Interviewer: Which surface does this nanobody cover on its target, a gamma-butyrobetaine hydroxylase-like N-terminal domain-containing protein from Alphaproteobacteria? Both chains are numbered sequentially, without an antibody scheme.

The target: MGLFSIERTQPVTDSKPWPTEIRLAKDKKQLTVAFDTGESHTFDAEYLRVCSPSAEVQGHSPAQKQTVPGKRDVGIMQIEPVGNYAVRIHFDDLHNTGIFSWDYFLKLARDRDEMWGGYLKDLEAKGLSRDPKPRK

The starting nanobody: QVQLVESGGGLVQSGDSLRLSCTASGRTISGFSMGWYRQAPGKRRELVADIMPRGIIIYADSVKGRFTISRDNTKDTVYLQMNSLKPEDTAVYYCNAIDGETQPQYWGKGTQVTVSS

Designer: It covers the target's strands at T20 to L24 and M77 to V82, nearby loop residues including W18, P19, G83 and N84, and helical W102. The binder's CDR2 pairs backbone to backbone with the first strand, while CDR3 meets the second. Every structure and effect here is a prediction, with no binding measurements behind it.

Interviewer: The starting design is our reference. What do P53H and R54S in CDR2 do to it?

Designer: They are expected to reduce affinity sharply. Both original residues rest against target N84, and the variant has no reliable pose. Losing proline's rigidity or arginine's reach could unsettle the loop, but the edits can't be separated.

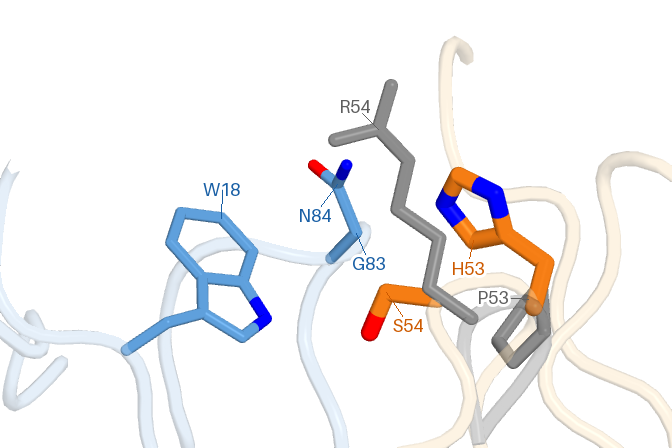
P53H and R54S near target W18, G83 and N84, with old side chains gray, new ones orange and target residues blue. Dashes in these pictures mark polar contacts in a single prediction; the discussion ignores those that don't recur across predictions.

Interviewer: What about Q105K, in CDR3?

Designer: By the model, it is much less likely to bind. The glutamine hydrogen-bonds to target E80. Lysine would seem a natural partner for that acid, yet the model cannot place this variant with confidence, and the contacts don't say why.

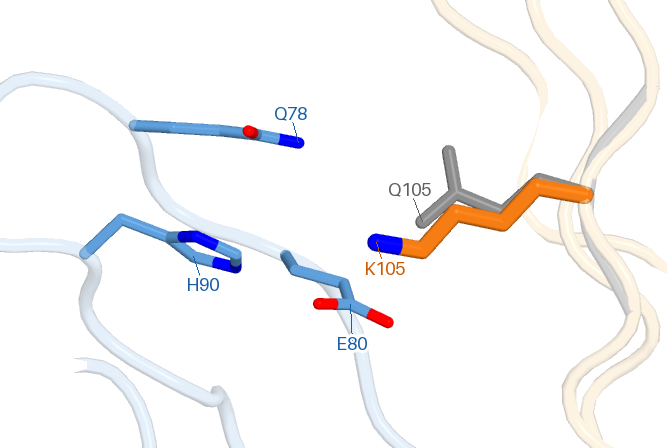
Q105K laid onto the earlier pose, beside target Q78, E80 and H90.

Interviewer: And Q103M, in the same loop?

Designer: A large reduction in affinity is expected. The glutamine hydrogen-bonds to the backbone of target P81 and G83 and leans on V82. Methionine is similar in size but lacks the amide, which may be why no dependable pose emerges.

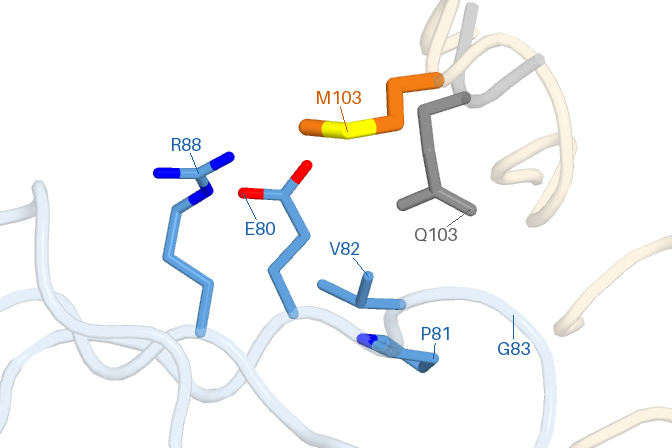
Q103M beside target E80, P81, V82 and G83.

Interviewer: How does G100K fare?

Designer: The model makes binding far less likely. This CDR3 glycine only grazes target G83, and with lysine the pose becomes uncertain. A long, charged side chain may be hard to accommodate there.

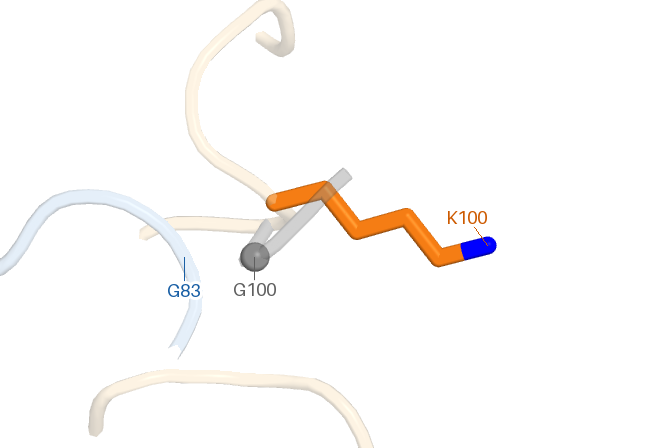
G100K laid onto the earlier pose, near target G83.

Interviewer: Back in CDR2, what comes of I56T?

Designer: It is expected to enhance affinity greatly, and becomes the reference. Isoleucine packs against target W18, P19, I22 and W102. Threonine keeps the P19 and I22 contacts and adds a hydrogen bond to the P19 backbone. It is branched like isoleucine, but its hydroxyl can satisfy an exposed backbone group, which seems to outweigh the lost aromatic contacts.

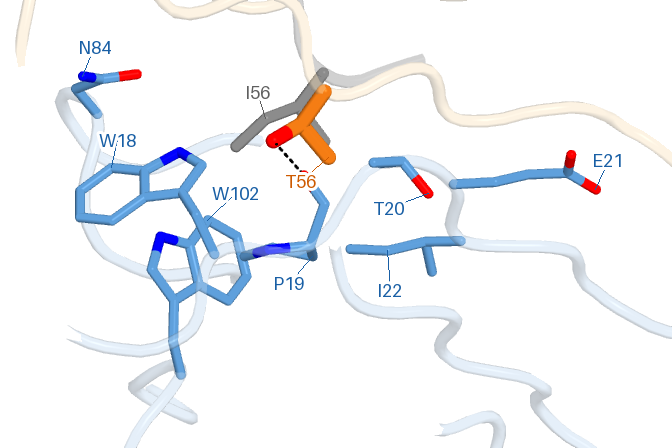
I56T among target W18, P19, I22 and W102.

Interviewer: With that threonine in place, what does G100A do?

Designer: Predicted affinity is essentially unchanged. Alanine settles against target G83 and forms a backbone hydrogen bond with it, so a methyl group appears to fit. Added contacts need not bring a gain, though, and the reference keeps glycine.

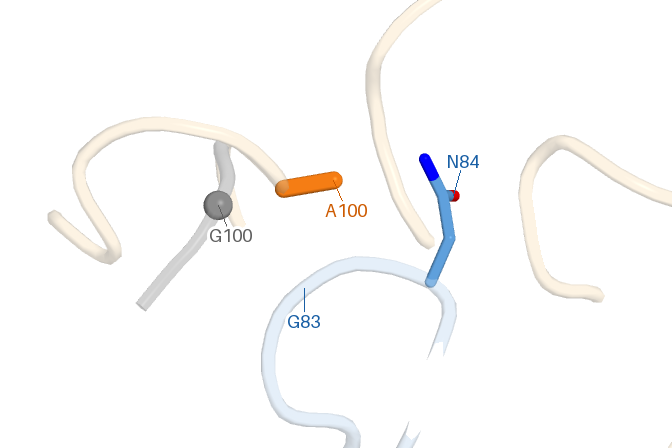
G100A next to target G83 and N84.

Interviewer: Suppose T56Q and I57M come together?

Designer: That pair is much less likely to bind, by the model. In the reference, T56 bonds to target P19, and the backbone of I57 pairs with target T20 and I22. The variant lacks a trustworthy pose. Glutamine may be too long to replace threonine's hydroxyl, though methionine could also contribute.

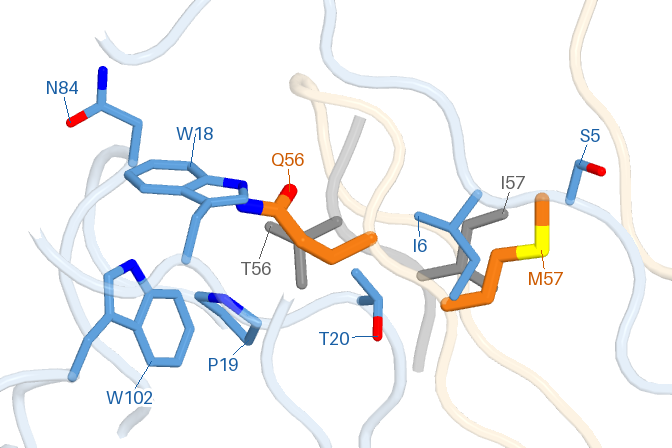
T56Q and I57M with target W18, P19, T20 and W102.

Interviewer: What happens when Q105K joins T28S on the present reference?

Designer: No real change in affinity is expected, so neither is kept. Binder position 28, in CDR1, makes no lasting target contact either way. Q105 only brushes target E80 in this reference, whereas lysine packs against it and forms a salt bridge. Given its earlier result, lysine's effect seems to depend on the surrounding sequence.

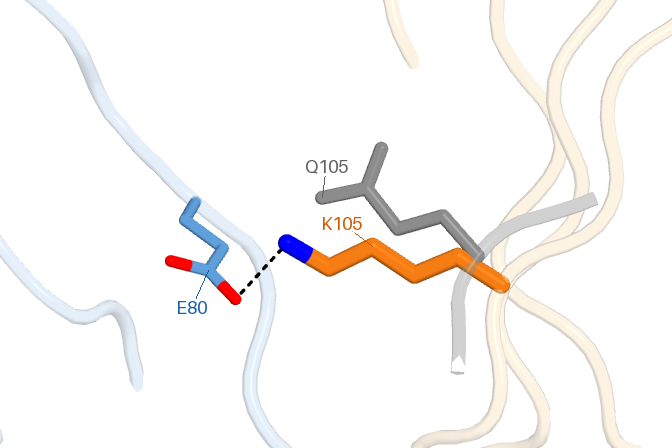
Q105K facing target E80.

Interviewer: And T56Q paired with I98N?

Designer: Expect a steep reduction in affinity. The edits remove threonine's hydroxyl beside target P19 and put a polar amide where I98, in CDR3, packs on target P81. No convincing pose results. Both T56Q variants fare badly, which casts suspicion on glutamine without isolating it.

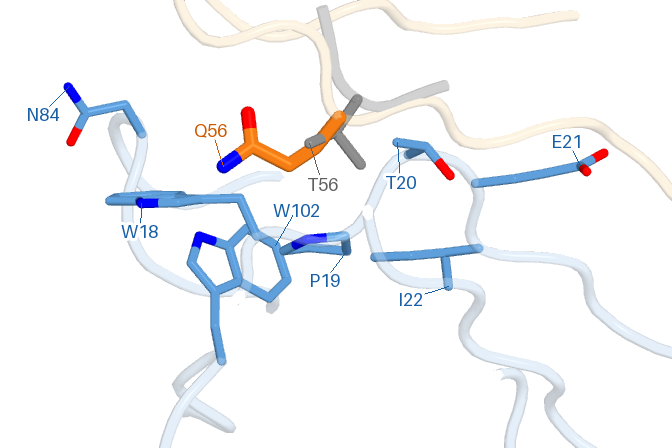
T56Q surrounded by target W18, P19, I22 and W102.

Interviewer: How about P104E with Q105K?

Designer: This combination is expected to enhance affinity, and it becomes the reference. K105 again forms a salt bridge with target E80, while position 104 has no steady contact before or after. Farther away, binder Y59 gains a hydrogen bond to target E21 and packing against R23. Replacing proline might let CDR3 settle differently, but P104E never appears alone, so the credit belongs to the pair.

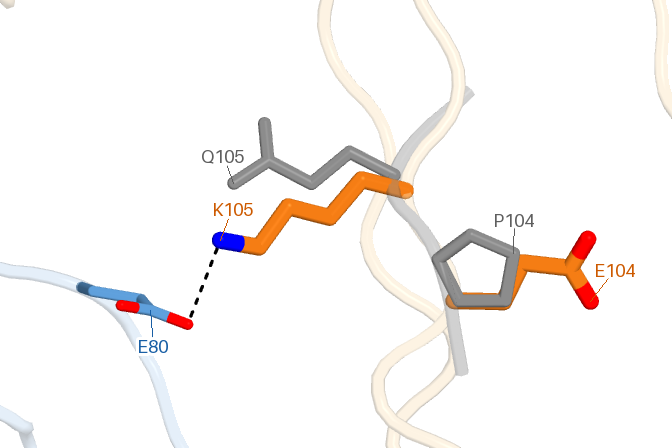
P104E and Q105K near target E80.

Interviewer: What follows from R54H and G55S?

Designer: By the model, binding becomes less likely. R54 lies against target W18 in this reference, whereas histidine packs on and hydrogen-bonds to N84. Position 55 skims target T20 either way. Binder K64 picks up contact with target E21, but Y59 loses both its recent gains, suggesting an unfavorable shift along the strand.

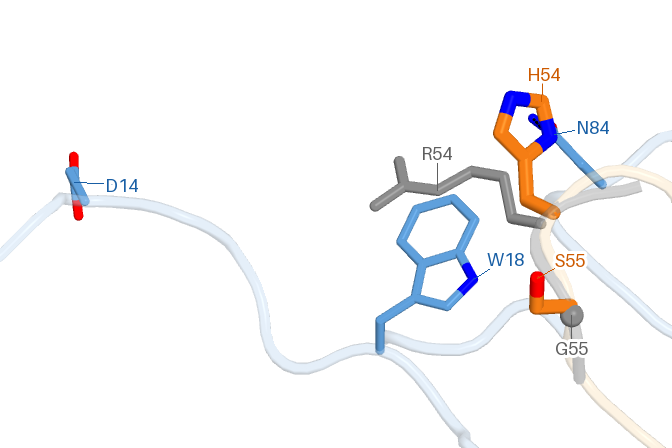
R54H and G55S near target D14, W18 and N84.

Interviewer: What do M52S and Y59K bring?

Designer: An expected reduction in affinity. M52 packs against target P81, N84 and W102, and little serine holds none of those contacts. K59 preserves the backbone pairing with target I22 and L24 and trades tyrosine's hydrogen bond to E21 for a salt bridge. The lost methionine packing is a plausible cause, though lysine may share the blame.

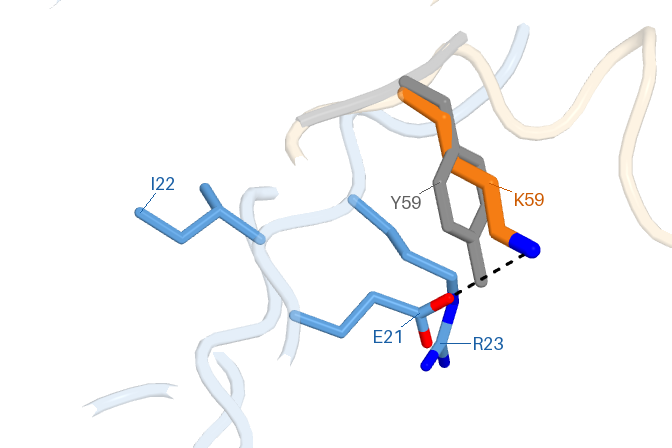
Y59K alongside target E21, I22 and R23.

Interviewer: And I98L on its own?

Designer: It is far less likely to bind, according to the model. Leucine still packs on target P81, and binder T56 gains a hydrogen bond to target W18, but Y59 loses its E21 bond and R23 packing. Different branching might shift how the binder sits, although the contacts hardly explain so large an effect.

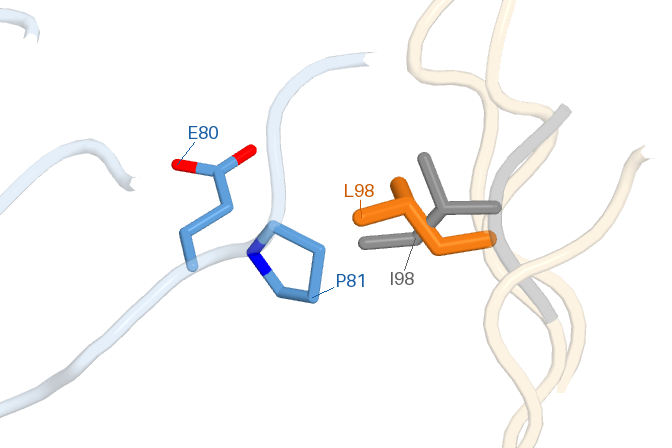
I98L beside target E80 and P81.

Interviewer: Where do G55R and Y59P lead?

Designer: To a large expected reduction in affinity. Arginine, like glycine, scarcely reaches target T20. Proline still touches target E21, but the hydrogen bonds to E21, I22 and L24 disappear. Binder I58 also loses its packing on target I22, and D61 its salt bridge to R23. Proline has no backbone NH to donate, so it probably disrupts the strand pairing, though G55R may contribute.

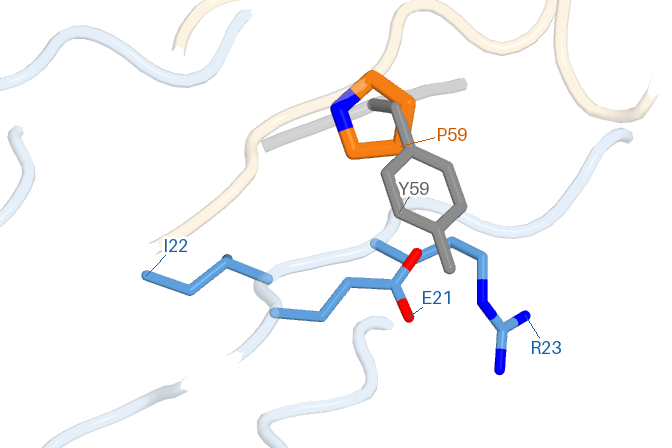
Y59P against target E21, I22 and R23.

Interviewer: What about G55L with K105N?

Designer: The model finds binding less likely. Leucine adds nothing to the faint contact with target T20. Asparagine, shorter and uncharged, gives up lysine's salt bridge to target E80, and binder Y59 loses its bond to E21. The missing salt bridge is a reasonable suspect, but neither edit is isolated.

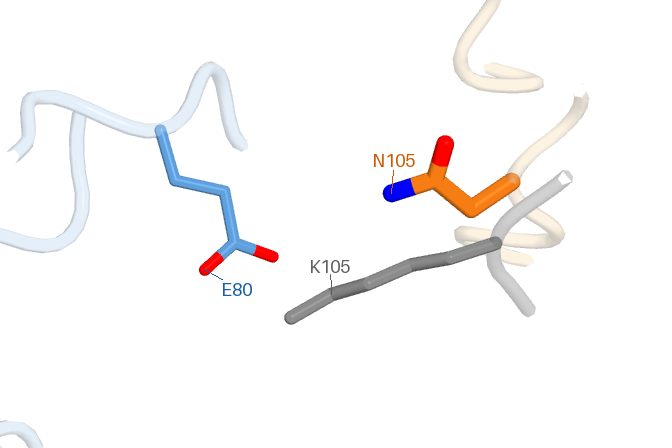
K105N near target E80.

Interviewer: Which design comes out best overall?

Designer: The reference from round ten, carrying I56T, P104E and Q105K. It has a confidently modelled interface and is much more likely to bind than the start, by the model.

Its sequence: QVQLVESGGGLVQSGDSLRLSCTASGRTISGFSMGWYRQAPGKRRELVADIMPRGTIIYADSVKGRFTISRDNTKDTVYLQMNSLKPEDTAVYYCNAIDGETQEKYWGKGTQVTVSS

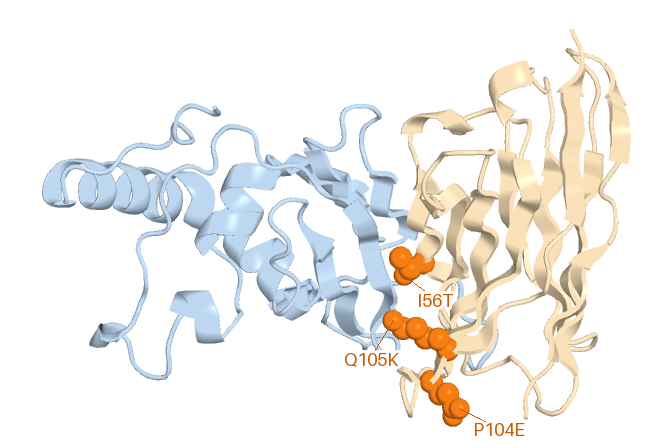
The final complex, with the target pale blue, the binder pale orange and side chains that differ from the start as orange spheres.

Interviewer: So what does this target want from a binder?

Designer: The predictions favor backbone pairing from binder positions 57, 59 and 61 along target T20 to L24. Beside that, they favor a small hydroxyl side chain at 56 for target P19, tyrosine at 59 across E21 and R23, and an acid at 61 for R23. Around target P81 they favor hydrophobic packing from M52 and I98, with Q103's amide bonding to the backbone. Lysine at 105 suits target E80, but comes out ahead only in the design that also has T56 and E104.

They argue against lysine at binder position 100, methionine at 103 and even leucine at 98. On the weaker evidence of paired edits, they also discourage proline at 59, glutamine at 56, a small residue at 52, and replacing the P53, R54 and G55 stretch of CDR2.